Fitting a minibinder to a nucleotidyl transferase domain

How can one small protein satisfy a surface that mixes clustered carboxylates, basic side chains, exposed hydrocarbon and loop backbone? Each calls for a different partner, and any polar group stripped of water needs compensation. This is the problem posed by our target, a polymerase nucleotidyl transferase domain-containing protein from Rhodospirillales.

Target sequence: MRATVPPDLLDSVVAFFQPQRVILFGSRARGDDGADSDVDLLVVVDDDTPAEKVTLQAGYESRRSYRKAVDVIPVRDSVFRKKRNIVGTLSFSAAHDGVVVYERS

Starting binder, 86 residues: SELRREYFRLLRRSLRALAEWIRRRGIPVSPELEDLINVRPEDLDEEFAEQVRDLAEKVSDPGIRSFIENFLEILEEYLEFEKREQ

The predicted pose of the binder on its target:
């Protein structure tokens, strides 16, 4: 089984954030989604990323031309490392159930 | 606006995740926790955020606290967005 993210969506998110990695999580990553399941992307960015780019608004802007429901959520690398072991966080879900769909070379 | 709708979608998701966590573990739900899980969009304001902060401080279960704090992070960004729209 293989995680699927529309290539145009992923390309837009990567171009916007220039991230360390992008992690698909939620029902799509677990493979128990229907055809219309939401796409959930955790975007791990460098710690020195400007604060205005580490917001839910920035996530929306990175994919605003994509018409289906999608969550794009940026997180600083240090925050991801801290929260990946804390149940209830998006970083925990991404680390435990997620699939890395992009990683910086 | 579309961004407002996106905030509401994320907020609802975080609450559904909390409710599912509680349901699967058979944890008793306090009235305050039930009010949080069932909050309506029109009730999302600074007063509610303060109630949620207070709830996060009171809950003893670290898993439930985590879910509440995740919801609170989204809510606080939404409320900041609302201030900018005025």
């Amino acid at each position: 089984m293989r995680a699927t993210v529309p290539p145009d969506l992923l390309d837009s998110v990567v171009a916007f954030f220039q991230p360390q990695r992008v992690i698909l999580f939620g029902s799509r990553a677990r493979g128990d989604d229907g055809a219309d399941s939401d796409v959930d992307l955790l975007v791990v960015v460098d710690d020195d990323t400007p604060a205005e780019k580490v917001t839910l608004q920035a996530g929306y802007e990175s994919r605003r031309s994509y018409r289906k429901a999608v969550d794009v959520i940026p997180v600083r690398d240090s925050v991801f490392r801290k929260k990946r072991n804390i149940v209830g966080t998006l970083s925990f879900s991404a680390a435990h159930d997620g699939v890395v769909v992009y990683e910086r070379s | 606006s579309e961004l407002r709708r996106e905030y509401f979608r994320l907020l609802r998701r975080s609450l559904r995740a909390l409710a599912e966590w509680i349901r699967r573990r058979g944890i008793p739900v306090s009235p305050e926790l039930e009010d949080l899980i069932n909050v309506r969009p029109e009730d999302l304001d600074e007063e509610f955020a303060e109630q949620v902060r207070d709830l996060a401080e009171k809950v003893s279960d670290p898993g439930i606290r985590s879910f509440i704090e995740n919801f609170l992070e989204i809510l606080e960004e939404y409320l900041e967005f609302e201030k900018r729209e005025q």

All structures here are computed, and each outcome is inferred from a model's rating of the interface, not measured.

The binder mainly uses its first helix, facing the target's Asp38, Asp40, Asp71 and Tyr60, and its fourth, lying along the target's loop from Ile86 to Thr89. Both reach the target's Leu56. Substitutions are always in the binder, and each design is made from and compared with the running best, initially the starting sequence.

Q: What does E6A/Y7H do?

A: Predicted binding is about unchanged, so the starting design stays. Ala6 gives up glutamate's salt bridge to the target's Arg63 and its contact with Tyr60, while His7 rests against Leu56 as tyrosine did. Removing a negative charge near the target's Asp71 may offset the losses.

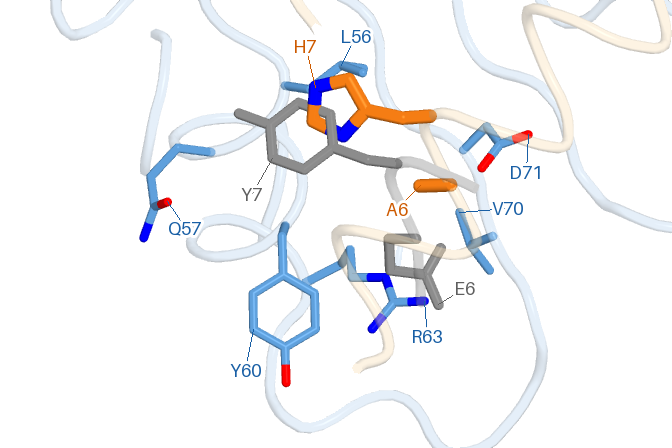
E6A/Y7H near the target's Leu56, Tyr60, Arg63 and Asp71, with old side chains gray, new ones orange and target residues blue. In every panel, a dashed line is a polar contact in that particular model; only those that persist from model to model count as bonds in the text.

Q: How does R13K/F67Y fare?

A: It is predicted to bind far better and becomes the running best. Lys13, in the first helix, retains arginine's salt bridges to the target's Asp38, Asp40 and Asp71; Tyr67, in the fourth, lies against Gly88 as phenylalanine did. Lysine's compact charged tip may suit the acidic cluster, but such similar contacts neither explain the gain nor single out its source.

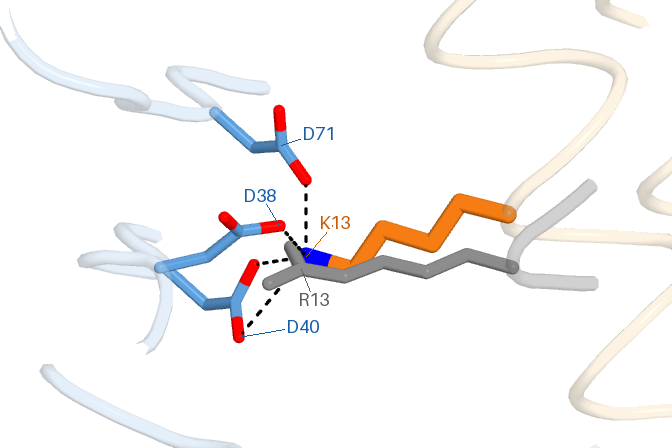
R13K with the target's Asp38, Asp40 and Asp71.

Q: What happens with R9E/R84N?

A: The pair is predicted to impair binding severely and is dropped. Arg9 formed salt bridges with the target's Asp38 and Asp71 and a hydrogen bond to the Val70 backbone, while Arg84 hydrogen-bonded to Gln57. Neither replacement holds a stable contact. Bringing a carboxylate toward the aspartates is plausibly the larger cost.

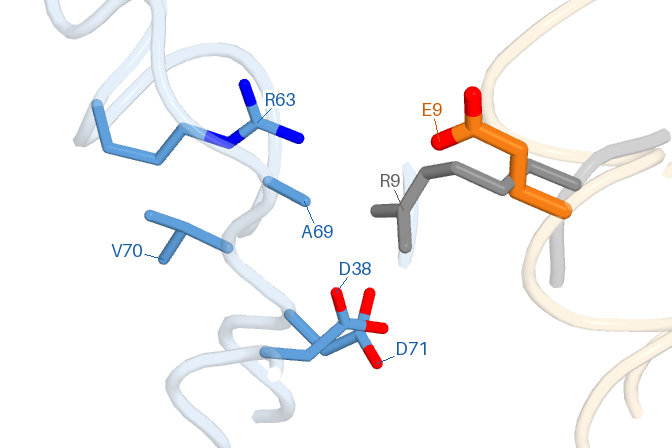
R9E with the target's Asp38, Val70 and Asp71.

Q: And Y7S/E77Y?

A: By the model, this design is much less likely to bind, and it is discarded. Tyr7 and Glu77 both touched the target's Leu56, with Glu77 also hydrogen-bonding to the backbone of Leu56 and Gln57. The model cannot place the new binder reliably, so there are no new contacts to interpret.

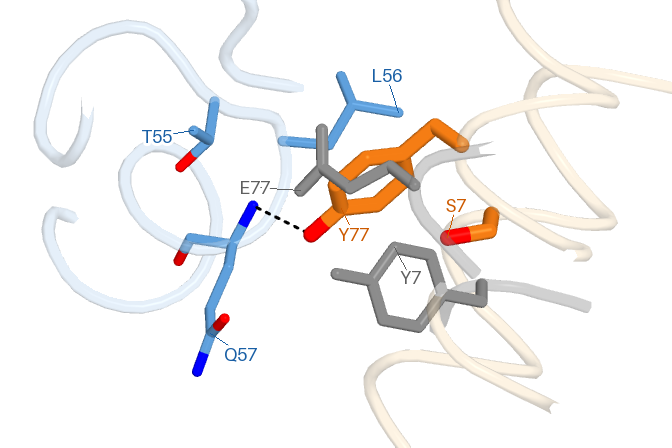
E77Y/Y7S with the target's Thr55, Leu56 and Gln57.

Q: What comes of D45S/N70T?

A: It is superior by the score and takes over as the running best. Asn70, in the fourth helix, only grazed the target's Leu90, whereas Thr70 hydrogen-bonds to the Gly88 backbone. That bond is a plausible cause, since loop position 45 has no lasting target contact before or after, although removing its charge could also help.

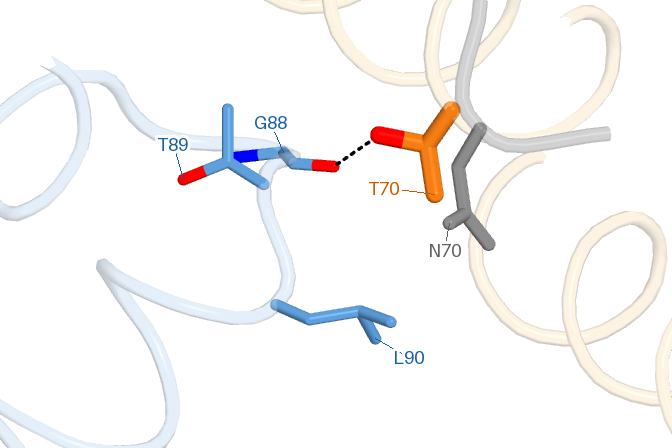
N70T with the target's Gly88, Thr89 and Leu90.

Q: How does Y7F/S66D compare?

A: It is predicted to bind far worse and is set aside. Phe7 preserves the contact with the target's Leu56. Ser66 hydrogen-bonded to the Val87 backbone and touched Gly88, but Asp66 leans on Ile86 instead. A carboxylate may be poorly accommodated against this uncharged loop, though losing the Tyr7 hydroxyl could contribute.

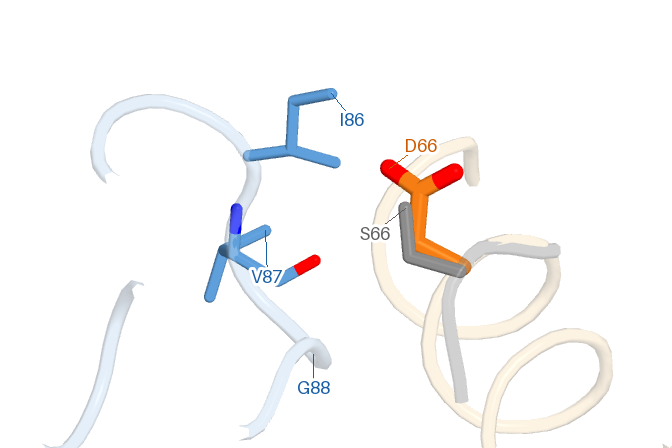
S66D with the target's Ile86, Val87 and Gly88.

Q: What is the effect of K13R/I74V?

A: The design is inferior by the score, so neither substitution stays. Arg13 meets the target's Phe25 and keeps the salt bridge to Asp40, but loses those to Asp38 and Asp71; the binder's Arg9 also lets go of Asp38. Val74 still touches Leu56, so the disturbed charge pairing looks the likelier cause.

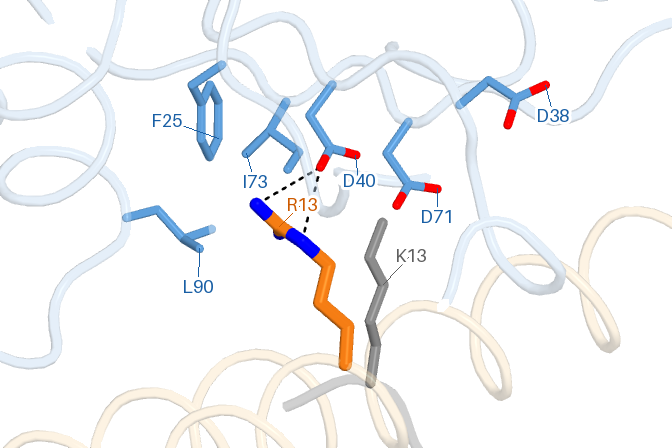
K13R with the target's Phe25, Asp38, Asp40 and Asp71.

Q: What about E77Q/R84I?

A: Predicted binding hardly moves, and the running best stands. Gln77 keeps glutamate's contact and backbone hydrogen bond with the target's Leu56, while releasing Thr55 and Gln57. Ile84 loses arginine's bond to Gln57. Neither the charge at 77 nor Arg84 seems essential, which points toward position 9 in the earlier R9E/R84N result.

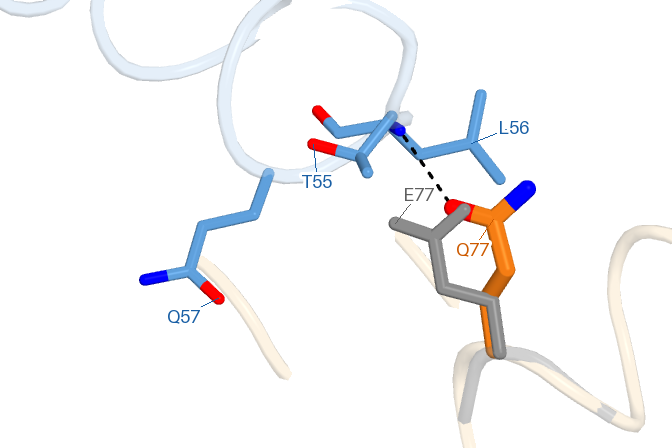
E77Q with the target's Thr55, Leu56 and Gln57.

Q: How does the model judge I74L/E77L?

A: The substitutions are predicted to impair binding greatly and are not kept. Leu74 merely brushes the target's Leu56, where isoleucine sat firmly. Leu77 touches Leu56, but its hydrocarbon side chain cannot replace glutamate's hydrogen bonds. The binder's Arg9 also loses its bond to Val70. Added hydrophobicity apparently cannot compensate.

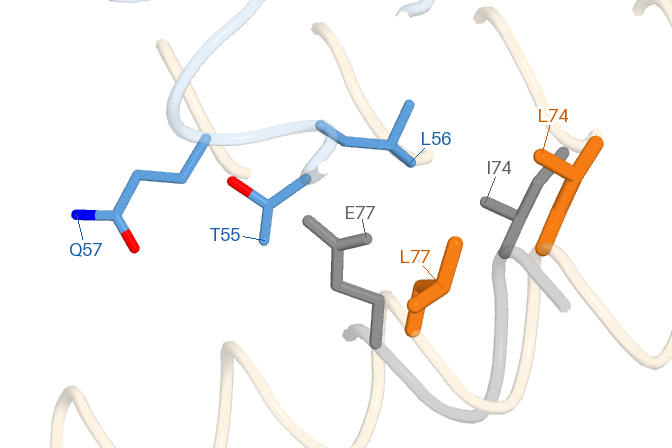
E77L/I74L with the target's Thr55, Leu56 and Gln57.

Q: What follows from E6D/E77D?

A: The two shorter acids leave the design level by the score, and it is not adopted. Asp6 still pairs with the target's Arg63 but leaves Tyr60, and Asp77 scarcely reaches Leu56. New contacts, including the binder's Thr70 against Leu90, may compensate. The backbone bonds from position 77 therefore seem dispensable here.

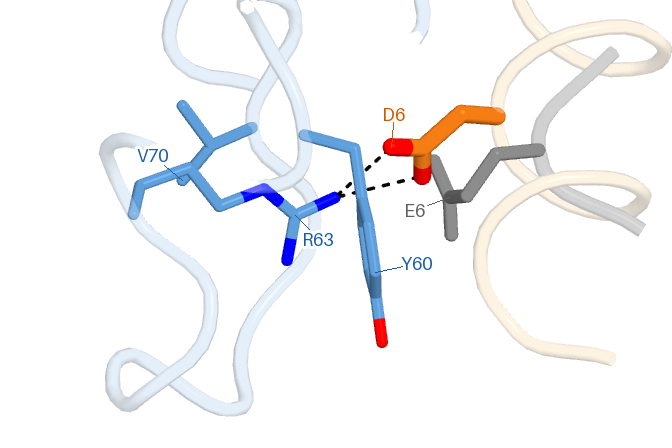
E6D with the target's Tyr60, Arg63 and Val70.

Q: Where does E76R/E77Q land?

A: It is predicted to bind about equally well, leaving the running best in place. Position 76 stays clear of the target with either charge, and Gln77 again bonds to the Leu56 backbone. The binder's Glu73 loses its salt bridge to the target's Lys83 at no evident net cost.

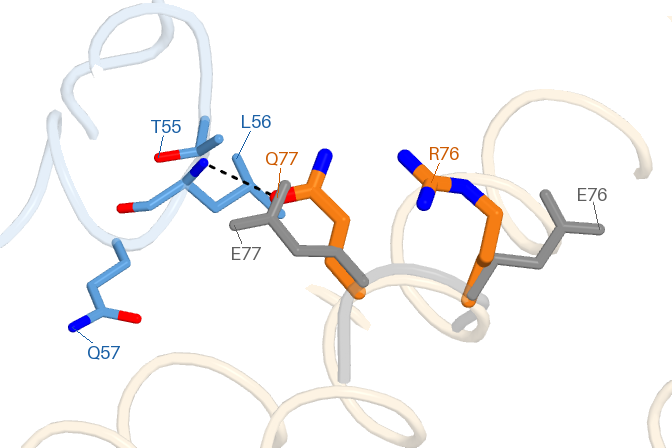
E77Q/E76R with the target's Thr55, Leu56 and Gln57.

Q: What does E2K/E73R bring?

A: This design is far inferior by the score and is dropped. Glu2 hydrogen-bonded to and rested on the target's Tyr60, which Lys2 hardly meets. Arg73 puts a positive charge beside the target's Lys83, where glutamate made a salt bridge. Since losing that bridge was just tolerated, repulsion is a plausible cause, though Lys2 may share the blame.

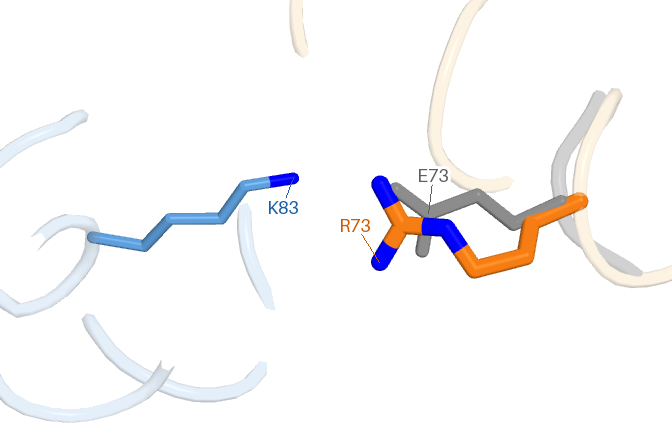
E73R with the target's Lys83.

Q: How does R9W/T70I turn out?

A: Binding is much less likely, by the model, and the running best remains. Tryptophan lacks Arg9's charge for the target's Asp38 and Asp71, and isoleucine lacks Thr70's hydroxyl for the Gly88 backbone. Either loss could matter, but the predicted placement is too uncertain to show new contacts.

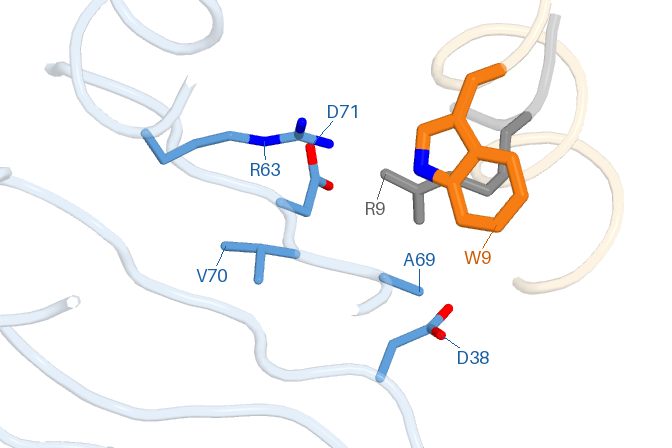
R9W with the target's Asp38, Val70 and Asp71.

Q: And E2Y/E77R?

A: It is predicted to bind much worse and goes no further. Tyr2 lies against the target's Tyr60 without glutamate's hydrogen bond. Arg77 finds no stable partner, and the binder's Ile74 loses Leu56. A long, positive side chain may fit poorly where glutamate met the target's backbone.

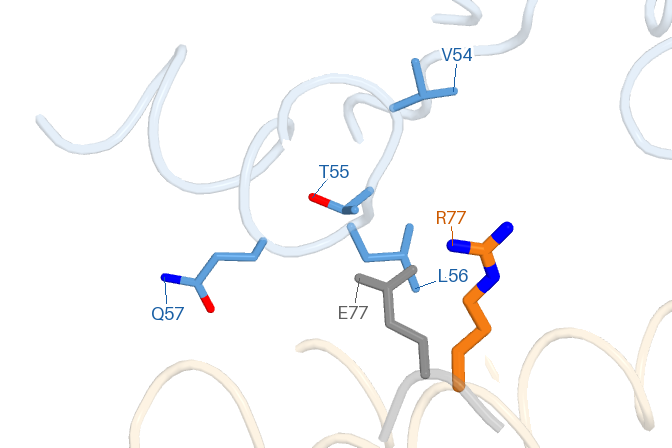
E77R with the target's Thr55, Leu56 and Gln57.

Q: What happens with K13R/Y67F?

A: Restoring these starting residues is predicted to impair binding, so Lys13 and Tyr67 stay. Phe67 still covers the target's Gly88, while Arg13 pairs with Asp40 and Asp71 but misses Asp38. Both returns to arginine have now lost Asp38, suggesting a preference for lysine, although neither tests it alone.

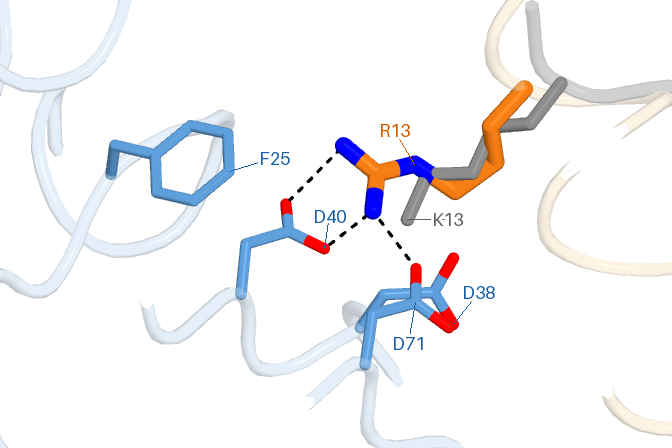
K13R with the target's Phe25, Asp38, Asp40 and Asp71.

Q: How does I74V/E77R fare?

A: It is far less likely to bind, by the model, and is discarded. Both original residues touched the target's Leu56, and no dependable arrangement emerges with their replacements. Arg77 is the stronger suspect, having accompanied another large drop, whereas Val74 earlier preserved its contact.

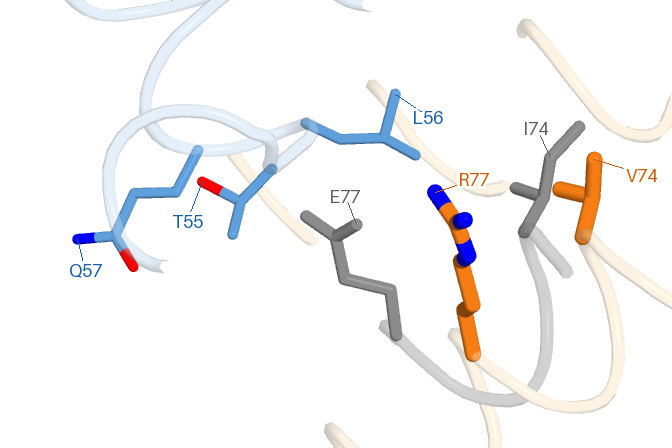
E77R/I74V with the target's Thr55, Leu56 and Gln57.

Q: What does E2G/S66G do?

A: It is predicted to improve binding and becomes the running best. Gly2 gives up the hydrogen bond to the target's Tyr60, and Gly66 gives up the one to Val87, only skimming the loop. Meanwhile the binder's Thr70 gains contact with Leu90. Removing the serine side chain may let the helix settle better, but the contacts explain little and neither glycine is tested alone.

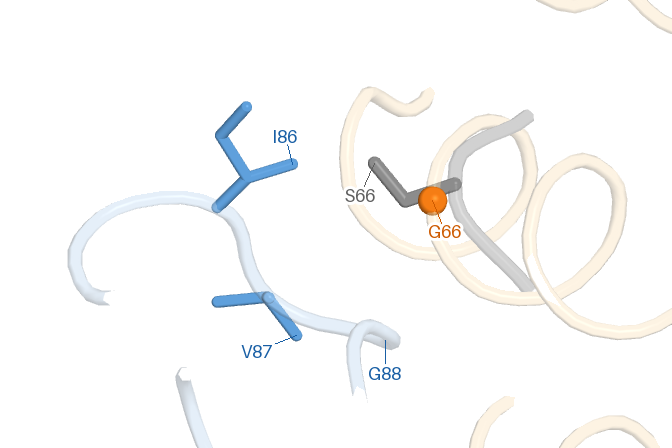
S66G with the target's Ile86, Val87 and Gly88.

The overall best carries E2G/R13K/D45S/S66G/F67Y/N70T. It is predicted to bind far better than the starting design, with a confidently modelled interface.

Final sequence: SGLRREYFRLLRKSLRALAEWIRRRGIPVSPELEDLINVRPEDLSEEFAEQVRDLAEKVSDPGIRGYIETFLEILEEYLEFEKREQ

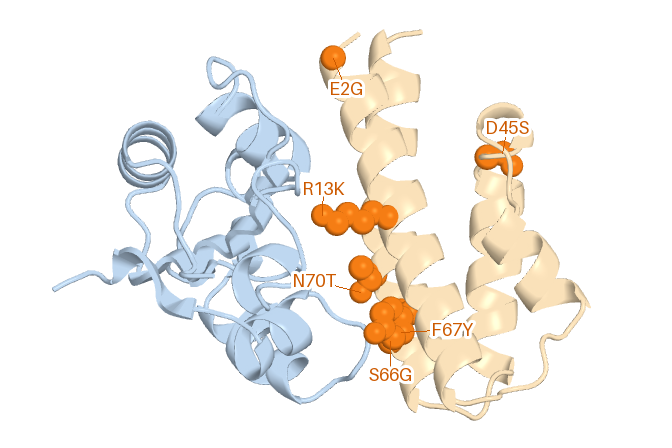
The final complex, with the target pale blue, the binder pale orange and side chains that differ from the start as orange spheres.

What does this target want? With substitutions tested only in pairs, each preference is an inference. The predictions favor positive side chains facing its Asp38, Asp40 and Asp71, specifically the binder's Arg9 and Lys13. Along the target's loop they favor a tiny residue at binder position 66, tyrosine at 67, and threonine at 70 to bond with the Gly88 backbone. The binder's Tyr7, Leu10 and Ile74 cover the target's Leu56, while Leu3 meets Tyr60 and Trp21 meets Val87, though these leucines and the tryptophan are never varied. Binder position 77 suits glutamate and tolerates glutamine or aspartate, and positions 6, 76 and 84 appear forgiving.

The predictions argue against glutamate or tryptophan at binder position 9, aspartate at 66, a positive charge at 73 beside the target's Lys83, and arginine, leucine or tyrosine at 77.